The target was the DUF5067 domain-containing protein of Bifidobacterium psychraerophilum.

Target sequence: MSAGHVKVVSMQKTANDYEGKATVMVTYEWTNTGSDTMFMSAFDFKAFQNGTSLGTAIYTDNPQGYDGEAQMKTIKKGVKQTVQAAYVLSDQTSPVSVEVSDFIGGSNKIAKEFTL

Starting nanobody (both chains numbered sequentially): QVQLVETGGGLVQAGGSLRLSCAASGRISKVLVMAWFRQAPGTEREFVALIDINGNIQYADSVKGRFVISRDNDKNMAYLQMNSLKSEDTAIYYCGAKVLYRGGSGGLYYFDRYWGQGTQVTVSS

Structure prediction before any mutation:
């Protein structure tokens, strides 16, 4: 069972994280089709380079266009939300594969690849 | 790092009750999502219940009305009250979590899909 309809909209390189490491910001769009929930509870969302998962980026000051709170806001059935997640790059040349799946399990998985 | 420890499993007769606990420990700022999954021999792991930091709750259809999930944010604990147990509830129960933790340099990190070792629940007739 899917908690909602989701798509990977875009990826862009943005500010360095709090340790000075290069990062990308991924924009997702989703519509809640079930009971009240938040993006973080509904989905596992990950990014990879060369088959290895990327860590979450944390910023001293959020870059423009990044709402760090959106993932954790409750939305009601039928509500559409735009959400960002940010990832620490392992290198600055390899493609980034972004994947989203249902947190509760099942076969639903979407993926999108971006070049740097 | 973060560790999850499940307790409260055991042997119980059908119709009985058990309460499972999941303790999250380590350098944790907040536990964002806590969840229970279970796996019986010869089956795939299946979702049981989740509760998030905002108090939103979801149950699998197979346990709805019999199981109650709760959490204590101050203690980084989640609980699963299992009532009216059936033989098909026999499984290893795993606690899973998404956490916000404080790294060694003071930064905050999300730790996705962290699992405990599991606790056995056996329901006899």
């Amino acid at each position: 069972m899917s908690a909602g309809h989701v798509k990977v909209v875009s990826m862009q390189k943005t500010a360095n994280d709090y340790e000075g490491k290069a990062t990308v910001m991924v924009t997702y769009e989703w519509t809640n089709t079930g009971s009240d929930t938040m993006f973080m509870s509904a989905f596992d969302f990950k990014a990879f380079q060369n088959g290895t998962s990327l860590g979450t980026a944390i910023y001293t000051d959020n870059p423009q266009g990044y709402d760090g709170e959106a993932q954790m806001k409750t939305i009601k059935k039928g509500v559409k939300q735009t959400v960002q997640a940010a990832y620490v790059l392992s290198d600055q040349t390899s493609p980034v594969s972004v994947e989203v799946s249902d947190f509760i399990g099942g076969s639903n998985k979407i993926a999108k690849e971006f070049t740097l | 790092q973060v560790q999850l420890v499940e307790t409260g499993g055991g042997l119980v007769q059908a119709g009985g009750s058990l309460r499972l606990s999941c303790a999250a420990s380590g350098r944790i700022s907040k536990v964002l999502v806590m969840a229970w999954f279970r796996q019986a021999p010869g089956t795939e792991r299946e979702f049981v219940a989740l509760i998030d930091i905002n108090g939103n709750i979801q149950y699998a259809d197979s346990v709805k009305g019999r199981f109650v999930i709760s959490r204590d944010n101050d203690k980084n604990m989640a609980y699963l009250q299992m009532n009216s147990l059936k033989s098909e509830d026999t499984a290893i129960y795993y606690c899973g979590a998404k956490v916000l933790y404080r790294g060694g340099s003071g930064g905050l990190y999300y730790f996705d899909r962290y699992w405990g070792q599991g606790t056995q629940v056996t329901v006899s007739s």

All structures and binding effects described here were computed, and none was measured at the bench.

## Trial 1

The binder received V33Y and R113L. Val33, in CDR1, had rested against target Met40, Ser41 and Phe103, while Arg113, in CDR3, formed a salt bridge with target Asp44. For binding, the pair was predicted to be very harmful. Tyr33 lost Met40, Leu113 exchanged the salt bridge for contact with Phe103, and binder Lys98 left Phe103. The bulky tyrosine may have crowded this patch.

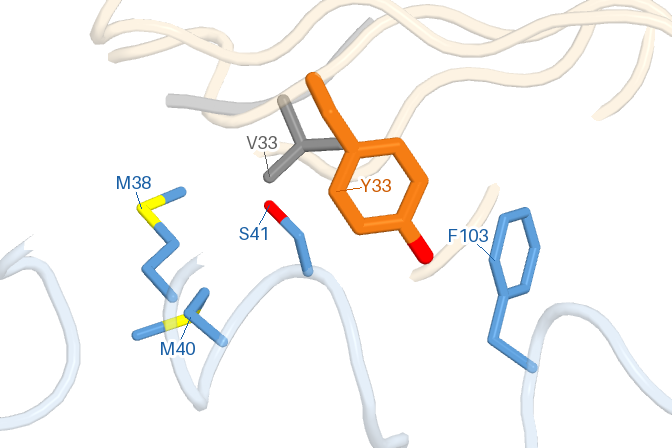
V33Y beside target Met38, Met40, Ser41 and Phe103, with the old side chain gray, the new one orange and target residues blue. Here and below, any dashes link polar atoms that lie close in one sampled model; only those that persist from model to model count as bonds in the text.

## Trial 2

This trial combined N54D, L108G, Y110E and R113L. Binder Asn54, in CDR2, had hydrogen-bonded to target Thr74 and the Met72 backbone, and Tyr110, in CDR3, lay against target Met40 and Thr56. Predicted binding was flat against the running best. Asp54 kept only the Thr74 bond, but CDR3 gained backbone bonds to target Tyr59 and Thr60, perhaps in compensation. Since R113L was tolerated here, V33Y seemed the likelier cause of the previous loss.

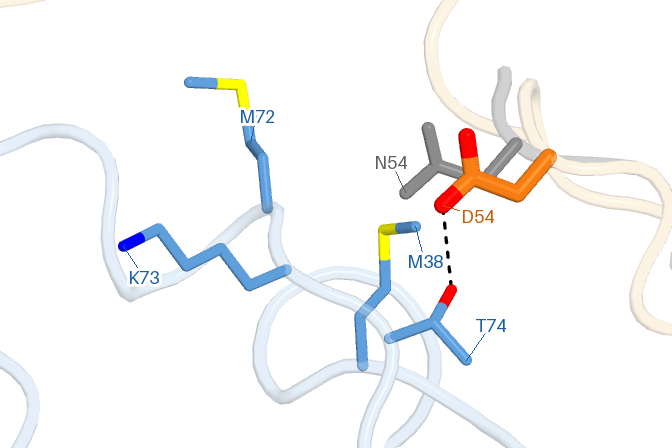
N54D with target Met38, Met72, Lys73 and Thr74.

## Trial 3

Next came L32G, N54H, N56Y and Y109H. Binder Leu32 had touched target Met40 and Met72, and both asparagines bonded to target Thr74. The set appeared to impair modelled binding. Gly32 only grazed the surface, and neither His54 nor Tyr56 bonded to Thr74. Losing both nonpolar contact and hydrogen bonds probably outweighed the new contacts made by CDR3.

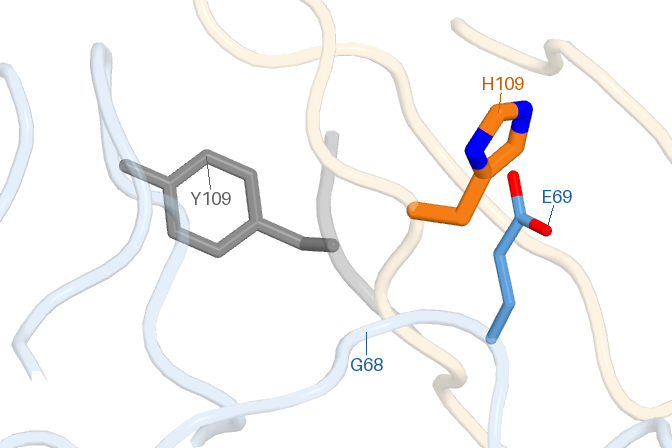
Y109H near target Gly68 and Glu69, with the old binder laid onto the new pose.

## Trial 4

K98R and Y109W altered CDR3. Binder Lys98 had hydrogen-bonded to the backbone of target Met40 and Phe43, paired with Asp44 and leaned on Met40 and Phe103; Tyr109 only brushed the target. In summary, the prediction was a setback. Arg98 kept the lysine's partners and Trp109 settled against target Ile58, so their own contacts did not explain it. Binder Val33 and Phe37 lost nonpolar contacts, possibly displaced by the larger side chains.

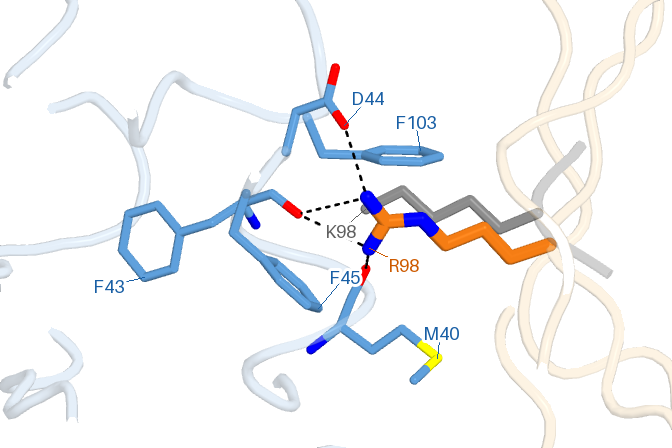
K98R among target Met40, Phe43, Asp44, Phe45 and Phe103.

## Trial 5

The changes were D52S, I57L, G107K and Y109W. Binder Asp52, in CDR2, had touched target Met38 and hydrogen-bonded to Ser41, whereas the others made little or no contact. The model flagged a possible large loss of affinity. Ser52 scarcely reached either partner, which suggested that the carboxylate's bond to the helical Ser41 mattered.

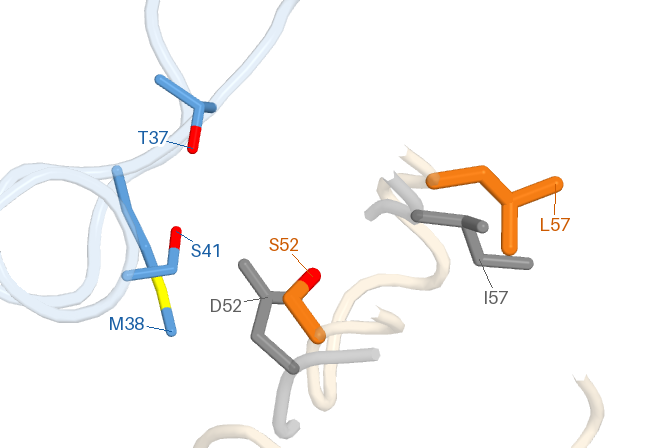
D52S and I57L near target Thr37, Met38 and Ser41.

## Trial 6

S29I and K30L in CDR1 accompanied G103D and F111Y in CDR3. None of the original residues had touched the target consistently. Set against the running best, the variant was superior in predicted binding, and all four changes were carried forward. Only Tyr111 made direct contact, with target Met40 and Thr56. Binder Leu50, Arg102 and Leu108 also gained target Ile104, Tyr18 and Val88, respectively. CDR3 may have become better seated, although no single change could be credited.

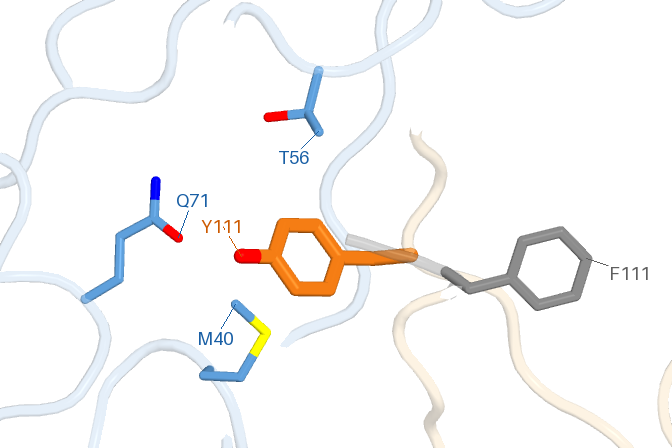
F111Y with target Met40, Thr56 and Gln71.

## Trial 7

The new running best received N54L, K98R, Y110E and Y111F. Binder Asn54 and Lys98 had supplied their original hydrogen bonds, Tyr110 now lay along target Leu54 and Gly55, and Tyr111 touched Met40 and Thr56. For binding, the combination was computed to be strongly harmful. Leu54 of the binder made no hydrogen bonds, Arg98 lost the Met40 backbone, and Glu110 made only glancing contact. Phe111 kept its partners, so the other changes were likelier causes.

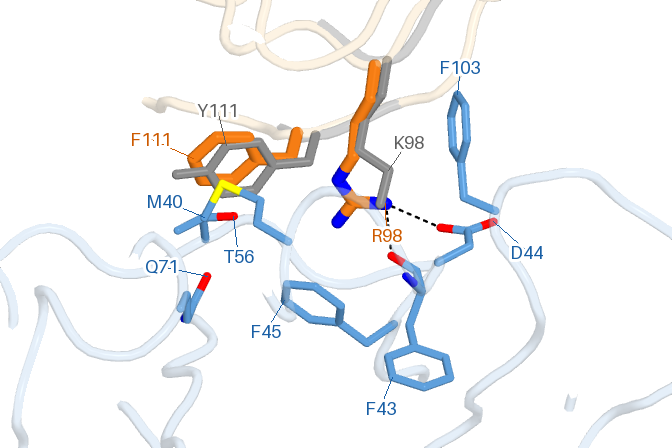
K98R and Y111F with target Met40, Phe43, Asp44, Thr56 and Phe103.

## Trial 8

This variant carried L50W, K98V, R102K and Y110L. Binder Leu50 had covered target Phe103 and Ile104, Lys98 paired with Asp44, Arg102 bonded to Tyr18, and Tyr110 lay on Leu54 and Gly55. Predicted binding was far down on the running best. The binder could not be placed reliably, so new contacts were unknown. Valine could not have supplied the lysine's charge or hydrogen bonds, and tryptophan may have been too large.

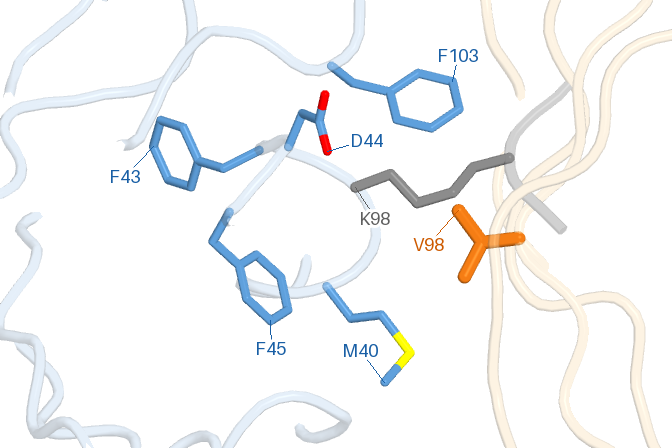
K98V with target Met40, Phe43, Asp44 and Phe103.

## Trial 9

L32I was paired with D52F. Binder Leu32 had rested on target Met40 and Met72, and Asp52 bonded to Ser41. The pair appeared to impair modelled binding severely. Ile32 reached the methionines only marginally, and Phe52 touched Ser41 without bonding to it. Binder Val33, Phe47 and Leu50 also lost contacts with target Phe103 or Ile104, as though the ring had pushed the surfaces apart.

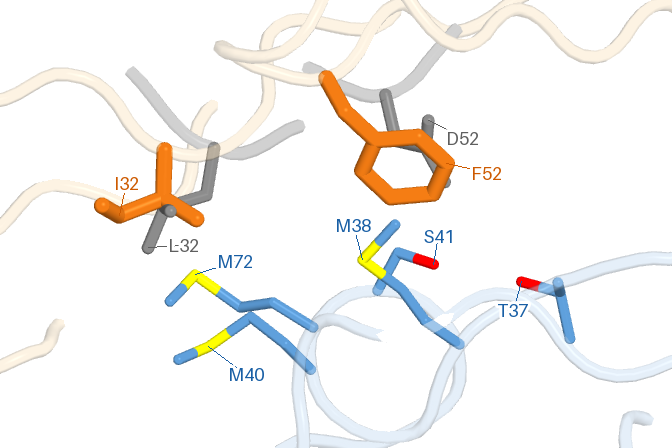
D52F and L32I near target Met38, Met40, Ser41 and Met72.

## Trial 10

D52H and Y109F followed. Binder Asp52 had bonded to target Ser41, while Tyr109 touched target Tyr18 and Ile58 and shared a backbone bond with Thr56. The predicted result was a major setback. Phe109 preserved its contacts, but His52 lost the Ser41 bond, and nearby Asn54 lost both of its bonds. Aspartate therefore seemed to help position CDR2 in a way that serine, phenylalanine and histidine did not.

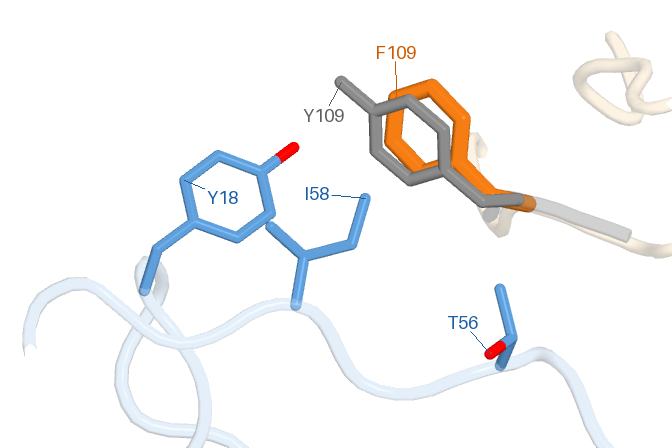
Y109F with target Tyr18, Thr56 and Ile58.

## Trial 11

Y109M, Y110Q, Y111N and R113W rewrote the end of CDR3. The tyrosines had spread over target Tyr18, Met40, Leu54 to Thr56 and Ile58, and Arg113 engaged target Asp44 and Phe103. The prediction flagged a possible steep drop in affinity. Met109 moved to target Met40 and Met72, Gln110 had no stable partner, and Trp113 formed no salt bridge. Without its aromatic rings, the loop apparently rearranged, and binder Lys98 lost its bond to target Phe43.

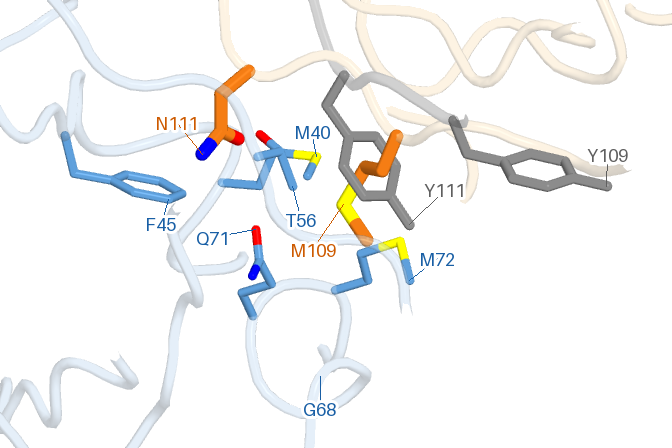
Y109M and Y111N near target Met40, Phe45, Thr56 and Met72, with the old binder laid onto the new pose.

## Trial 12

The changes were V33L, A35E, K98V and Y110Q. Binder Val33, Lys98 and, faintly, Ala35 had all touched target Phe103, while Tyr110 lay on Leu54 and Gly55. Compared with the running best, predicted binding was far inferior. No dependable arrangement of the complex emerged. Removing the lysine while placing an acid beside a hydrophobic ring was a plausible explanation.

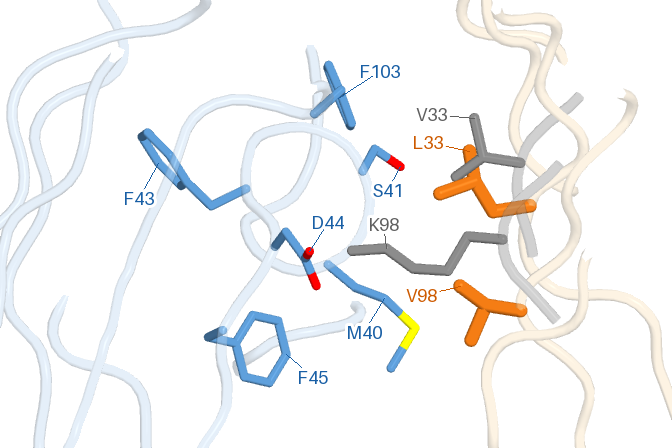
K98V and V33L with target Met40, Ser41, Asp44 and Phe103.

## Trial 13

I28F, I53S, K98E and Y109F were made together. Binder Ile28 and Ile53 had contributed little contact, whereas Lys98 paired with target Asp44 and Tyr109 touched Tyr18 and Ile58. For binding, the set was predicted to be highly detrimental. The binder's position was uncertain, but glutamate would be expected to repel Asp44 and could not donate bonds to the target's backbone carbonyls.

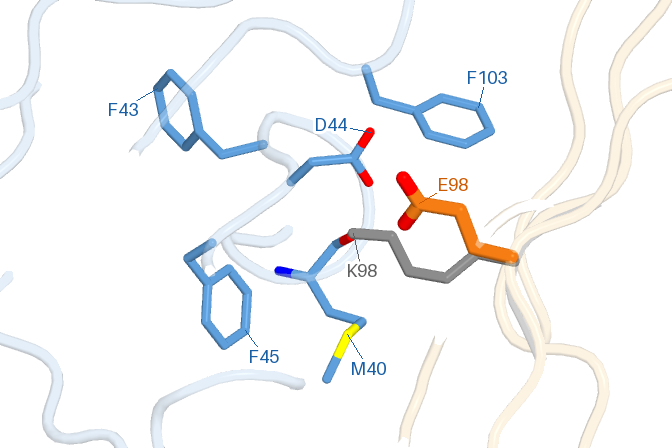
K98E near target Met40, Phe43, Asp44 and Phe103, with the variant laid onto the earlier design's pose.

## Trial 14

N56L was combined with K98R. Binder Asn56 had touched target Asp36 and Thr37 and bonded to Thr74, and Lys98 held the site around Asp44. Computed binding was sharply down on the running best, and the model settled on no trustworthy complex. Leucine could not replace the amide's bond, and this further loss with arginine hinted that positive charge alone was insufficient at position 98.

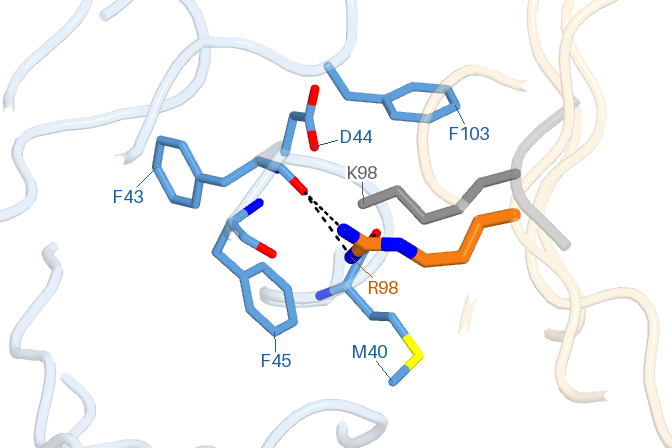
K98R with target Met40, Phe43, Asp44 and Phe103.

## Trial 15

K98H and R102T replaced two basic CDR3 residues, which had engaged the target's Asp44 site and Tyr18, respectively. The pair appeared to impair predicted binding greatly. His98 kept the Met40 backbone bond and Phe103 contact on the target but lost Phe43 and Asp44, while Thr102 found no partner. Histidine, shorter and largely neutral, probably did only part of the lysine's work.

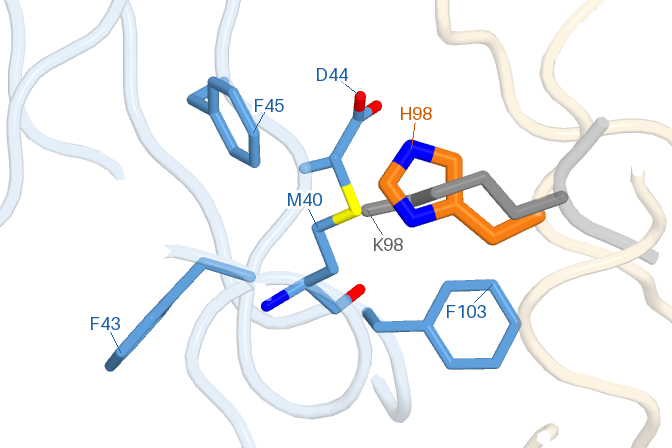
K98H with target Met40, Phe43, Asp44 and Phe103.

## Trial 16

This trial introduced I53S, K98F, Y110K and Y111F. Binder Ile53 had grazed target Met38 and Met72, Lys98 bonded around Asp44, and the tyrosines covered Met40 and Leu54 to Thr56. In summary, the model indicated a large setback. The binding geometry was unresolved, although a phenyl ring at position 98 would presumably have left the lysine's polar partners unsatisfied.

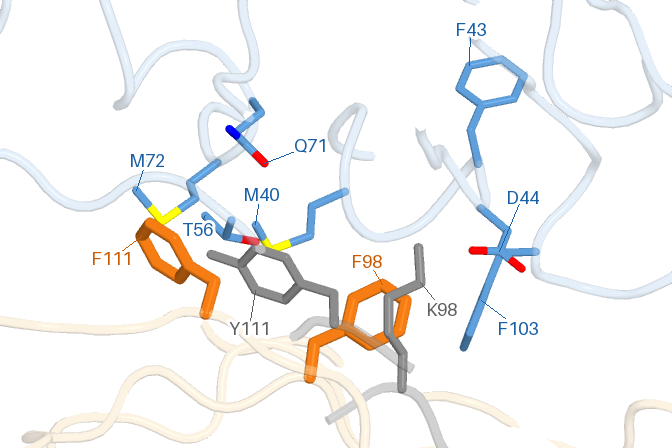
K98F and Y111F with target Met40, Phe43, Asp44, Thr56 and Phe103.

## Trial 17

R102K and Y109R were introduced in CDR3. Both original residues had contacted target Tyr18, and Tyr109 also met Thr56 and Ile58. The prediction flagged them as possibly neutral for affinity, and they were not retained. Both Tyr18 contacts disappeared, but Arg109 kept the Thr56 backbone bond and the Ile58 contact. Tyr18 thus seemed dispensable, which also pointed toward K98H as the main cost in trial 15.

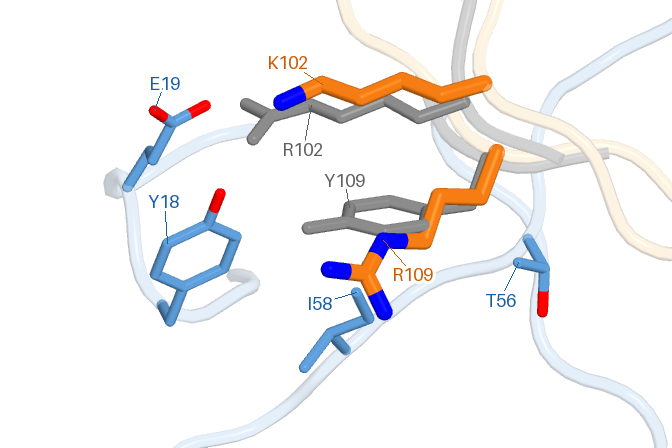
Y109R and R102K near target Tyr18, Glu19, Thr56 and Ile58.

## Trial 18

L32P was paired with G106S. Binder Leu32 had rested on target Met40 and Met72, while Gly106 had no lasting contact. Set against the running best, the variant was superior in predicted binding, and both changes were kept. Pro32 retained both methionines, binder Leu30 gained Met72, and Ser106 stayed clear of the target. Proline may have stiffened CDR1 in a useful shape, although its effect was not separated from the serine's.

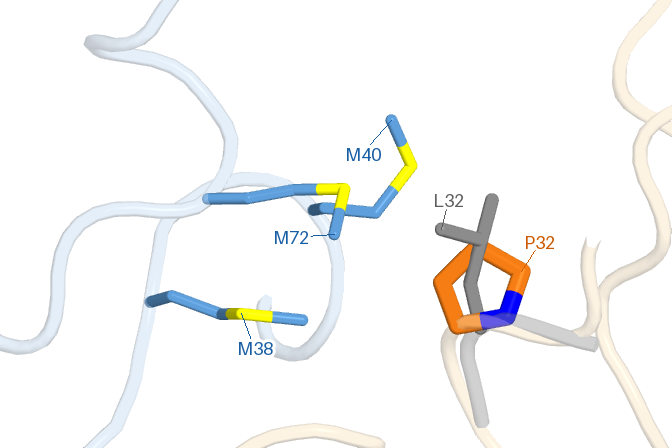
L32P with target Met38, Met40 and Met72.

## The resulting design

The trial 18 variant was the overall best, with a confidently modelled interface and far better predicted binding than the start. It carried S29I, K30L, L32P, G103D, G106S and F111Y.

Final sequence: QVQLVETGGGLVQAGGSLRLSCAASGRIILVPVMAWFRQAPGTEREFVALIDINGNIQYADSVKGRFVISRDNDKNMAYLQMNSLKSEDTAIYYCGAKVLYRDGSSGLYYYDRYWGQGTQVTVSS

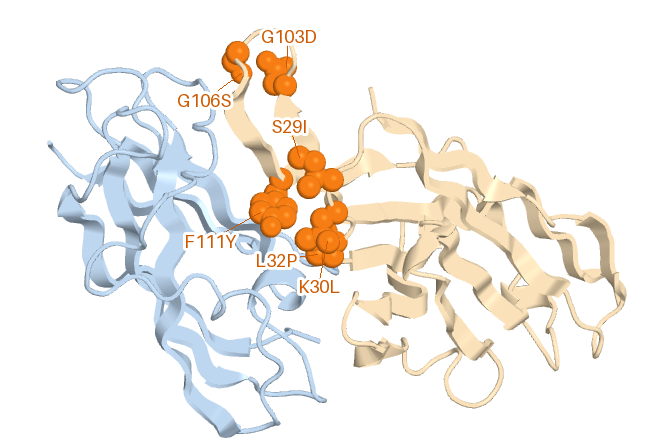
The final complex, with the target pale blue, the binder pale orange and side chains differing from the start as orange spheres.

## What the target wants

The predictions favored lysine at binder position 98, bonding to the backbone of target Met40 and Phe43, and aspartate at 52, bonding to target Ser41. Every variant that replaced either fared worse, although always alongside other changes. Small polar residues at binder positions 54 and 56 suited the target's Met72 backbone and Thr74.

Around these bonds, the models favored nonpolar cover: binder Leu30 and Pro32 against the target's methionines, and Val33, Phe37, Phe47 and Leu50 over its Phe103 and Ile104. Binder tyrosines 109 to 111 covered target Met40 and the loop from Leu54 to Ile58, with arginine tolerated at 109. Binder Asp112 and Arg113 ended up paired with target Lys46 and Asp44.

The predictions argued against extra bulk at binder positions 33 and 52, removing CDR2's hydrogen bonds, and replacing the CDR3 tyrosines together. Both predicted gains came from changing peripheral loop residues while leaving the central polar residues intact.